# Mutating a nanobody against a SUI1 domain-containing protein

Target sequence: MAKKAASFAALGGLVFSTDAGRHCPDCRQPVDACTCKQTVIPAGDGIARVRRESKGRGGKTVTTITGVPLAEDALKDLATTLKKRCGTGGALKDGIIEIQGDHVELLLAELIKHGFKAKKSGG

Starting nanobody (the binder): QVQLQESGGGLVQAGGSLRLSCAASGRTFIIAATGWFRKAPGKEREFVAAIKIFSGKTYYADSVKGRFAFSRDNAKNTVYLQMNSLKPEDTAVYYCVASENSRGFYPSEGIYNYWGQGTQVTVSS

A model of the two together, with the target as the first chain:
């Protein structure tokens, strides 16, 4: 597939979308020149911790997951999949996955299914 | 450390099928993407296919699209490559590969941290 360094298709200016994998999304170098093979996995004991929290004065329940031993891009993929599994919204910030609602047991099961060591925090 | 073990290679007639397996052991929870490369005699090693572990999104080389497909067994930390409609030019040693991240362009060998020892696939005419 192409980014096509080309801005046109050969047939009458038809433009194909760039191949999402032709350039590294982090360093923006062509993949042949990319040096991002090294990854940064957060320090820690490797145990994912799932905690029910109240957010703000409104008392909205969220569930947070900390300590997941994954690089940020993989953590984004996981967070997206977990949000879909819970059917809710959420966020990823500073290595912490936040899912709207109370999903401690479901998220523990999903993390263990993916092969992580996981436990409730504060419980 | 992650170790990758391929299996399922062998001899098959053109038009036939094989299913390759790649079983991961060790610290498998750090794997974010896995895939396959192949090396035929006299040719450079080339990308075959990749999958993002957590999203399930797949990528295939043009030469294998429509003929090769991934599947997974999460309980066994194993991915499979189903290879259908095999051609003599598919003859190669197939290497399972894995990366700790899911960024980057998957045809690039440089993004893969772990490589298996390879399994031979031979497609006779």
């Amino acid at each position: 597939m192409a980014k096509k360094a080309a801005s046109f298709a050969a047939l009458g200016g038809l433009v194909f979308s760039t191949d999402a994998g032709r350039h590294c999304p982090d360093c923006r170098q062509p993949v042949d020149a990319c040096t991002c093979k090294q990854t940064v996995i957060p320090a820690g004991d490797g145990i994912a911790r799932v905690r029910r929290e109240s957010k703000g004065r409104g008392g909205k329940t969220v569930t947070t997951i900390t300590g997941v031993p994954l690089a940020e891009d993989a953590l984004k993929d996981l967070a997206t999949t977990l949000k879909k599994r819970c059917g809710t919204g959420g966020a990823l910030k500073d290595g912490i996955i936040e899912i709207q609602g109370d999903h401690v047991e479901l998220l523990l099961a999903e993390l263990i299914k993916h092969g992580f060591k996981a436990k409730k925090s504060g419980g | 450390q992650v170790q990758l073990q391929e299996s399922g290679g062998g001899l098959v007639q053109a038009g036939g099928s094989l299913r390759l397996s790649c079983a991961a052991s060790g610290r498998t929870f750090i794997i974010a993407a896995t895939g396959w490369f192949r090396k035929a005699p006299g040719k450079e090693r080339e990308f075959v296919a990749a999958i993002k572990i957590f999203s399930g999104k797949t990528y295939y080389a043009d030469s294998v699209k429509g003929r090769f497909a991934f599947s997974r067994d999460n309980a066994k930390n194993t991915v499979y490559l189903q290879m259908n409609s095999l051609k003599p030019e598919d003859t190669a040693v197939y290497y399972c590969v894995a990366s700790e991240n899911s960024r980057g362009f998957y045809p690039s060998e440089g993004i893969y941290n772990y490589w298996g020892q390879g399994t031979q696939v031979t497609v006779s005419s």

The site on this SUI1 domain-containing protein includes helical residues such as Asp73, Ala74, Asp77, Leu78 and His114, along with loop residues such as Cys24 to Asp26, Cys36 to Thr39, Pro69 and Phe116. Numbering runs sequentially along each chain, without an antibody scheme. All structures and outcomes here are computed, and none is confirmed by experiment.

## Round 1

Q: After the S55I mutation in CDR2, does binding go down?

A: No, predicted binding goes up. Binder Ser55 only grazes target Asp77 and Thr81, whereas isoleucine rests against Asp77. That may help, although binder Phe54 loses contact with target Ala74. S55I is kept.

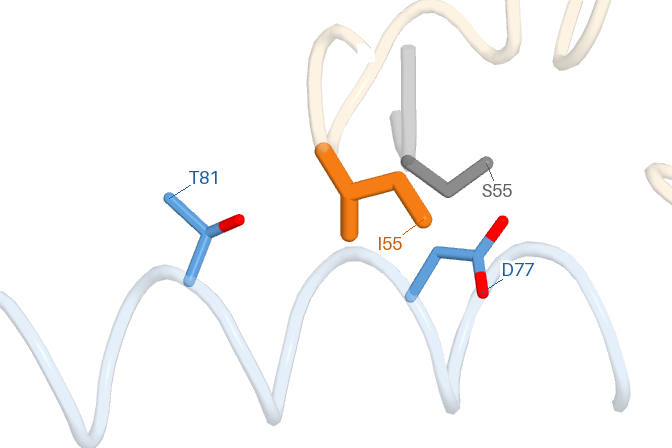
S55I near target Asp77 and Thr81, with the old side chain gray, the new one orange and target residues blue. These views use one predicted model apiece and draw its polar contacts as dashes; the discussion ignores those that don't recur across predictions.

## Round 2

Q: Is the CDR3 variant G110Y worth synthesizing for tighter binding?

A: Likely yes, as it is predicted to bind better. Binder Gly110 hardly reaches target Lys37, while tyrosine lies against target Cys24, Pro25 and Val31, a nonpolar patch that plausibly suits a ring. Binder Arg103 also switches its salt bridge from target Asp26 to Asp73. G110Y is kept.

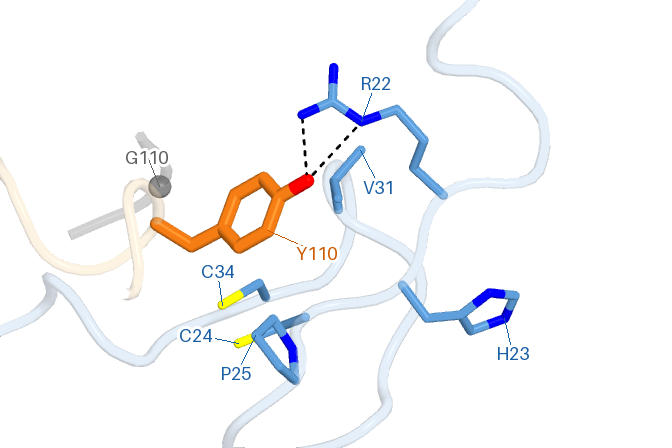
G110Y with target Cys24, Pro25 and Val31.

## Round 3

Q: How does F54L, in CDR2, fare against the running best?

A: It fares far worse in the prediction. Binder Phe54 nestles among target Leu70, Ala74, Asp77, Leu78, His114 and Phe116, with a backbone hydrogen bond to Thr81. Leucine yields no reliable binding pose, perhaps because it cannot fill this largely hydrophobic pocket. Phe54 stays.

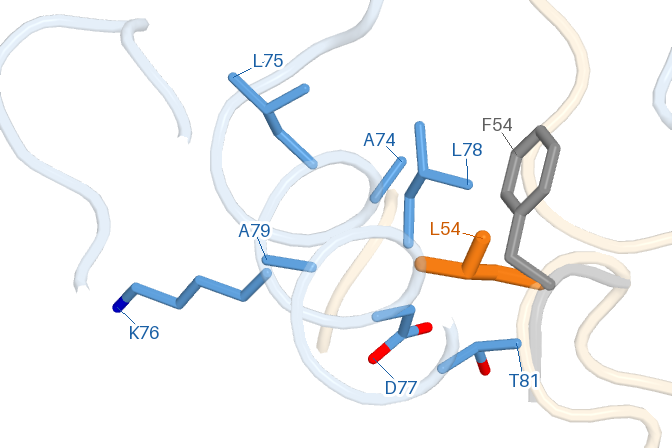
F54L, laid onto the earlier pose, near target Ala74, Asp77, Leu78 and Thr81.

## Round 4

Q: Does R103N, in CDR3, weaken binding?

A: Yes, predicted binding falls sharply. Binder Arg103 hydrogen-bonds to the backbone of target Cys36 and meets target Asp73 through packing, a salt bridge and a backbone hydrogen bond. With short, neutral asparagine the complex cannot be placed confidently, suggesting that length or charge matters. Arg103 stays.

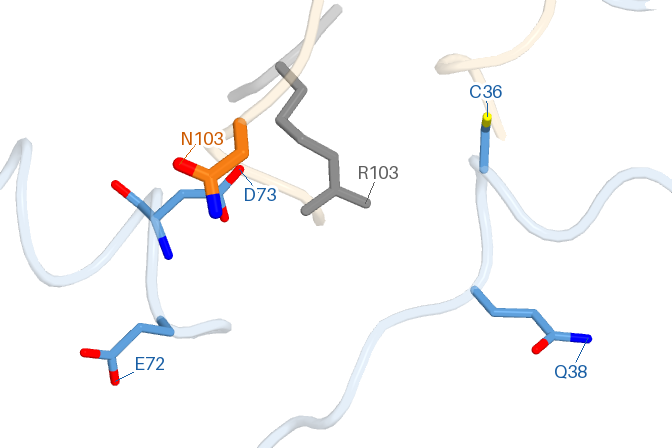
R103N, laid onto the earlier pose, near target Cys36 and Asp73.

## Round 5

Q: Would the CDR3 variant F105N be worth making?

A: Likely yes, since modelled binding improves. Binder Phe105 has no stable partner in the running best, but asparagine touches and hydrogen-bonds to target Asp26. A polar amide seems to suit this acidic spot, even though binder Arg103 loses its salt bridge to target Asp73. F105N is kept.

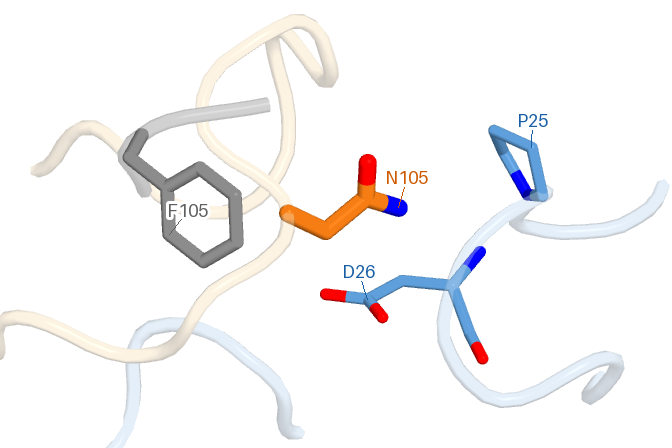
F105N near target Pro25 and Asp26, with the old binder laid onto the new pose.

## Round 6

Q: How does F29Q/N101R/R103K compare with the running best?

A: It fares better in the prediction. In CDR1, binder Gln29 retains phenylalanine's contact with target Phe116 but leaves Pro69. In CDR3, Arg101 preserves asparagine's contacts with target Cys36 and Thr39, adding packing on Lys37 and a salt bridge to Asp73. Binder Lys103 gives up arginine's bond to target Cys36, keeps the backbone bond to Asp73 and now leans on that residue.

Elsewhere, binder Lys52 pairs with target Asp77, and binder Ser102 bonds to the backbone of target Ala74. Better charge pairing may contribute, but this round cannot assign credit to any one mutation. All three are kept.

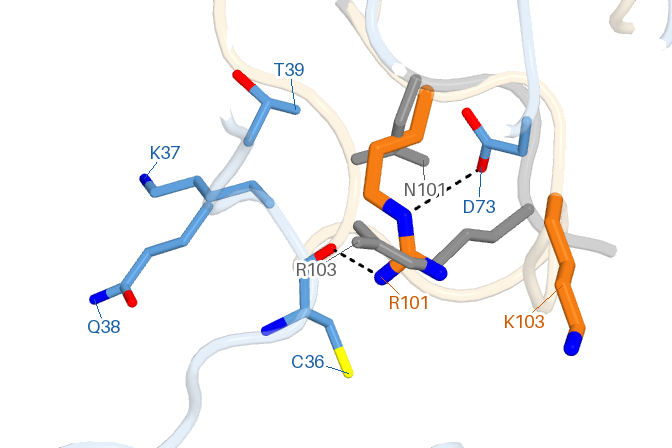
N101R/R103K with target Cys36, Lys37, Thr39 and Asp73.

## Round 7

Q: After S102H, in CDR3, does binding drop?

A: Yes, predicted binding drops steeply. Binder Ser102 sits against target Ala74 and hydrogen-bonds to Asp73, Ala74 and Asp77. Histidine keeps bonds to Asp73 and Asp77 but loses Ala74, and binder Lys103 lets go of target Asp73. The ring is probably too bulky, and Ser102 stays.

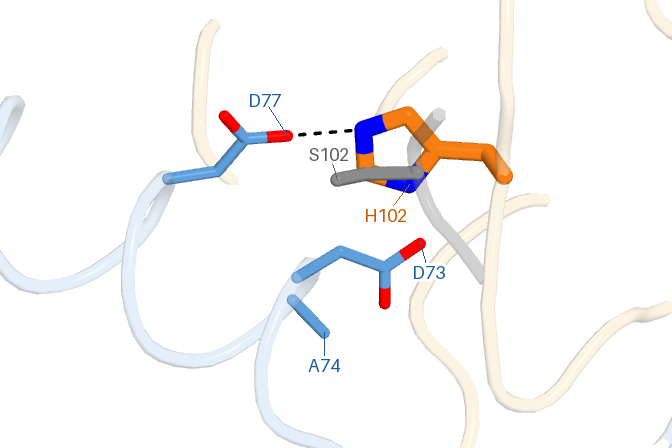
S102H with target Asp73, Ala74 and Asp77.

## Round 8

Q: Is the CDR2 variant K52Y worth synthesizing?

A: No, it is expected to bind worse. Binder Lys52 forms a salt bridge with target Asp77, while uncharged tyrosine finds no lasting contact. Binder Phe54 regains target Ala74, but binder Ser102 loses its bond there. Positive charge appears useful, and Lys52 stays.

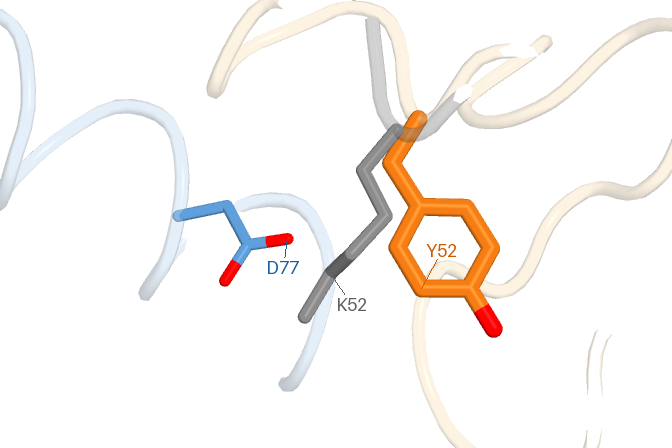
K52Y beside target Asp77.

## Round 9

Q: How does S102F fare?

A: It is predicted to fare worse. Of serine's contacts, only the backbone bond to target Asp73 survives, presumably because phenylalanine is large and lacks a hydroxyl. Binder Ile55 picks up target Thr80, while binder Arg101 slips off target Lys37. Ser102 stays.

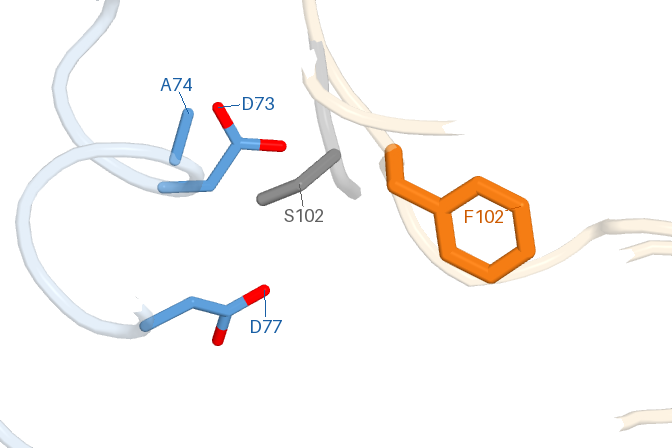
S102F with target Asp73, Ala74 and Asp77.

## Round 10

Q: Does binding go down with S102Y?

A: Yes, computed binding goes far down. Tyrosine covers target Asp73, Ala74 and Asp77, but keeps only the hydrogen bond to Asp77. Binder Arg101 also loses target Cys36, Lys37 and Thr39, suggesting that the ring displaces its neighbor. Ser102 stays.

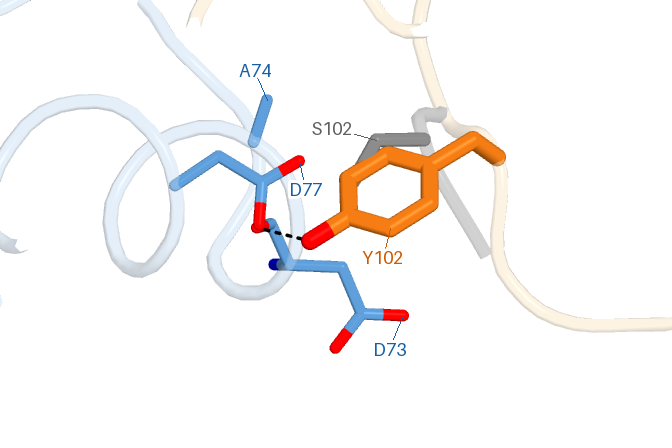
S102Y with target Asp73, Ala74 and Asp77.

## Round 11

Q: Is Q29A worth making for tighter binding?

A: Probably not, as predicted binding looks unchanged. Alanine touches target Phe116 just as binder Gln29 does, so the amide seems dispensable. Gln29 stays.

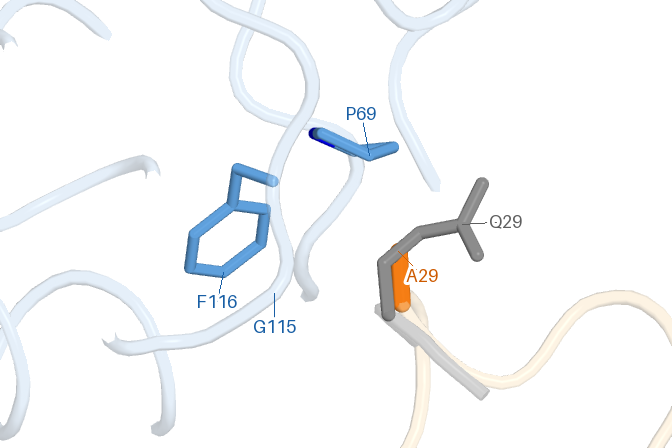
Q29A near target Pro69 and Phe116.

## Round 12

Q: How does S102N compare with the running best?

A: It fares worse in the prediction. Asparagine still hydrogen-bonds to target Asp77 and the backbone of Asp73, but loses serine's hold on Ala74. Even a modestly larger polar side chain seems to fit less well. Ser102 stays.

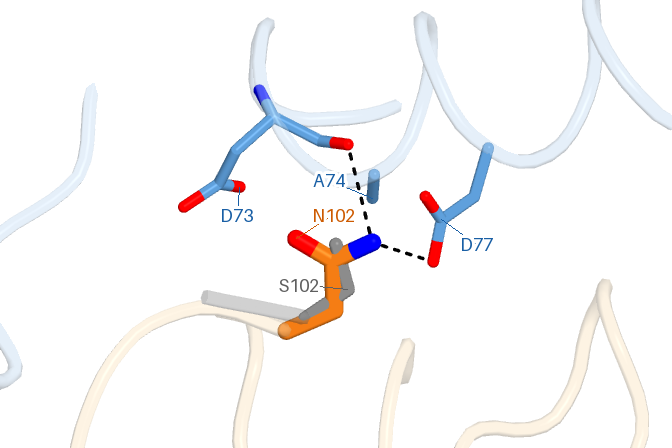
S102N with target Asp73, Ala74 and Asp77.

## Round 13

Q: Does the Q29F reversion lower binding?

A: Yes, predicted binding declines. Phenylalanine adds target Pro69 to the Phe116 contact, but binder Arg101 loses target Lys37 and binder Ser102 loses its bond to target Ala74. The ring may shift the pose at CDR3's expense, which suggests F29Q helps in round 6. Gln29 stays.

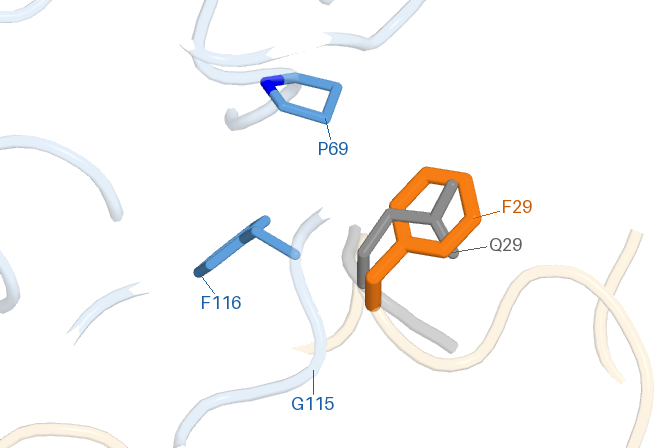
Q29F near target Pro69 and Phe116.

## Round 14

Q: Would K52R be worth synthesizing?

A: Probably not, since modelled binding is about level. Arginine preserves lysine's salt bridge to target Asp77, though binder Ser102 loses its bond to target Ala74. Either positive side chain appears to serve, and Lys52 stays.

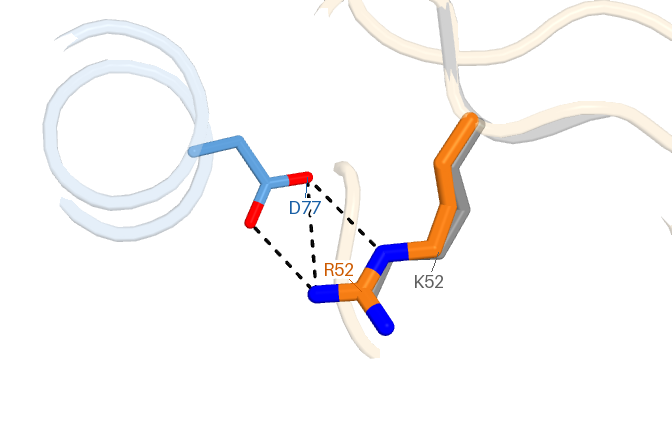
K52R beside target Asp77.

## Round 15

Q: How does I55N fare?

A: It is predicted to fare about equally. Asparagine gives up isoleucine's packing and only brushes target Asp77 and Thr81. That packing therefore seems inessential now, and the contacts do not fully explain the gain in round 1. Ile55 stays.

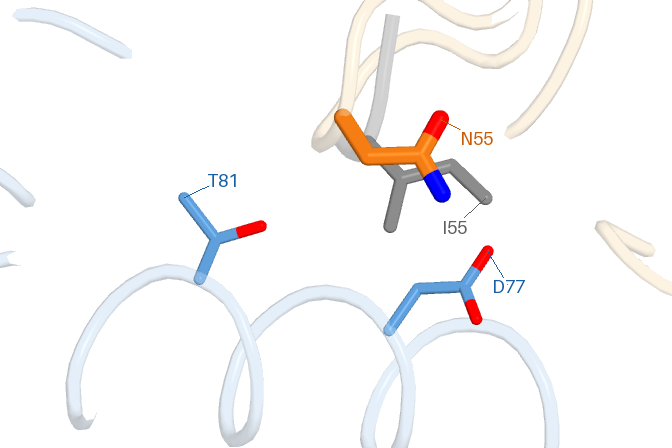
I55N near target Asp77 and Thr81.

## Round 16

Q: After R101Y, does binding fall?

A: Yes, predicted binding falls a long way. Tyrosine lies against target Cys36, Lys37 and Asp73 and moves the hydrogen bond from the backbone of Cys36 to that of Lys37. It loses Thr39 and the Asp73 salt bridge. Binder Glu100 trades target Thr39 for Ile41, and binder Asn105 loses packing on target Asp26. Lost charge and a rearranged loop may both contribute. Arg101 stays.

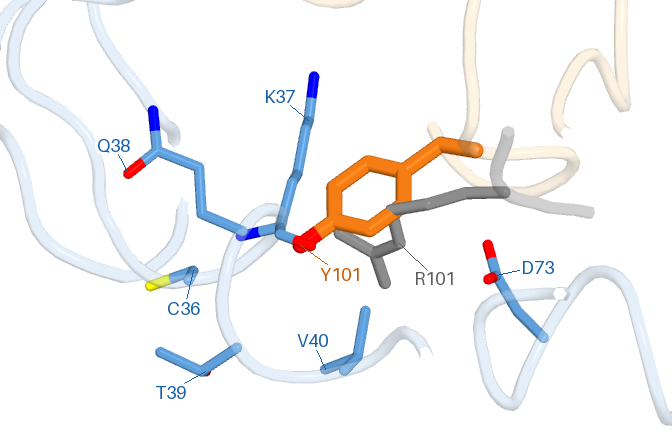
R101Y with target Cys36, Lys37, Thr39 and Asp73.

## Round 17

Q: Is the CDR3 variant I111L worth making?

A: Probably not, as expected binding is much the same. Binder Ile111 skims target Asp26, Cys36 and Lys37, while leucine settles against Cys36. That gain may be offset as binder Lys52 and Ser102 lose their bonds to target Asp77 and Ala74, respectively. Ile111 stays.

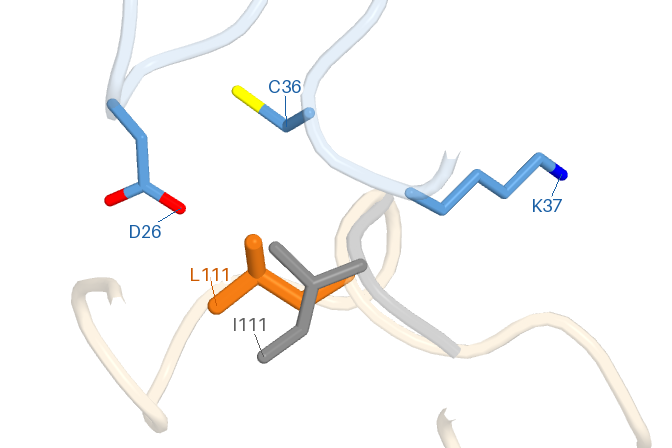
I111L with target Asp26, Cys36 and Lys37.

## Round 18

Q: How does F54V/N105K/I111Y fare against the running best?

A: It fares far worse in the prediction, with no trustworthy pose. The mutations remove binder Phe54's ring from its pocket, replace the asparagine touching target Asp26 and enlarge the peripheral residue 111. Round 3 makes F54V a plausible cause, but the effects cannot be separated. None is kept.

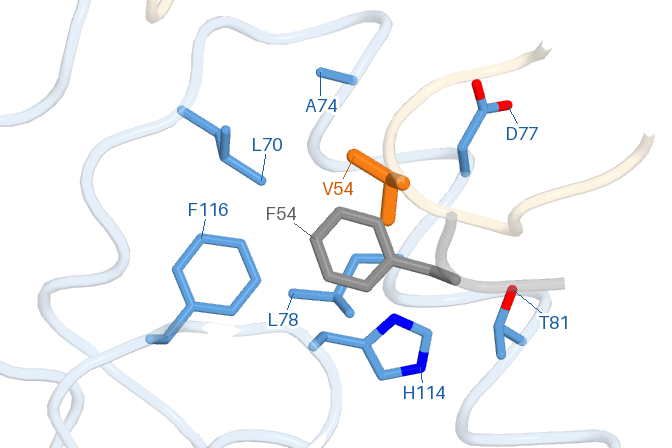
F54V with target Leu70, Leu78, His114 and Phe116.

## The overall best and what this target wants

The best design comes from round 6 and carries F29Q/S55I/N101R/R103K/F105N/G110Y. It is predicted to bind far better than the start, with a confidently modelled interface.

Final sequence: QVQLQESGGGLVQAGGSLRLSCAASGRTQIIAATGWFRKAPGKEREFVAAIKIFIGKTYYADSVKGRFAFSRDNAKNTVYLQMNSLKPEDTAVYYCVASERSKGNYPSEYIYNYWGQGTQVTVSS

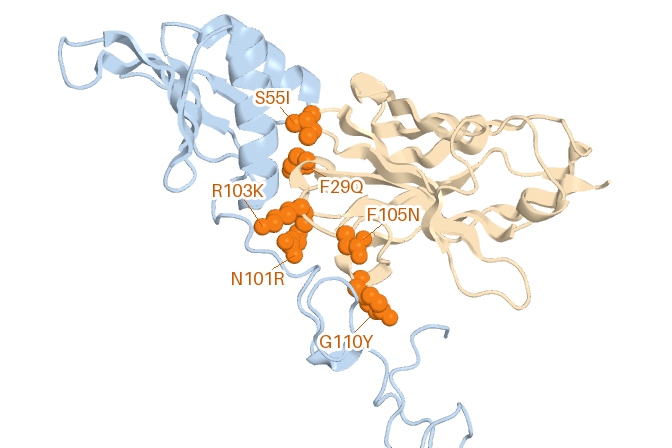
The final complex, with the target pale blue, the binder pale orange and side chains that differ from the start as orange spheres.

The predictions favor a binder anchored by Phe54, in the pocket lined by target Leu70, Leu78, His114 and Phe116, and by a small Ser102 against target Asp73, Ala74 and Asp77. Around those aspartates they favor long, positive binder side chains: lysine or arginine at 52, arginine at 101, and lysine or arginine at 103. Binder Asn105 suits target Asp26, and binder Tyr110 covers target Cys24, Pro25 and Val31.

Binder positions 29, 55 and 111 tolerate alanine, asparagine and leucine, respectively. The changes to avoid, as modelled, are shrinking 54, enlarging 102, putting asparagine at 103, and placing tyrosine at 52 or 101 or phenylalanine at 29.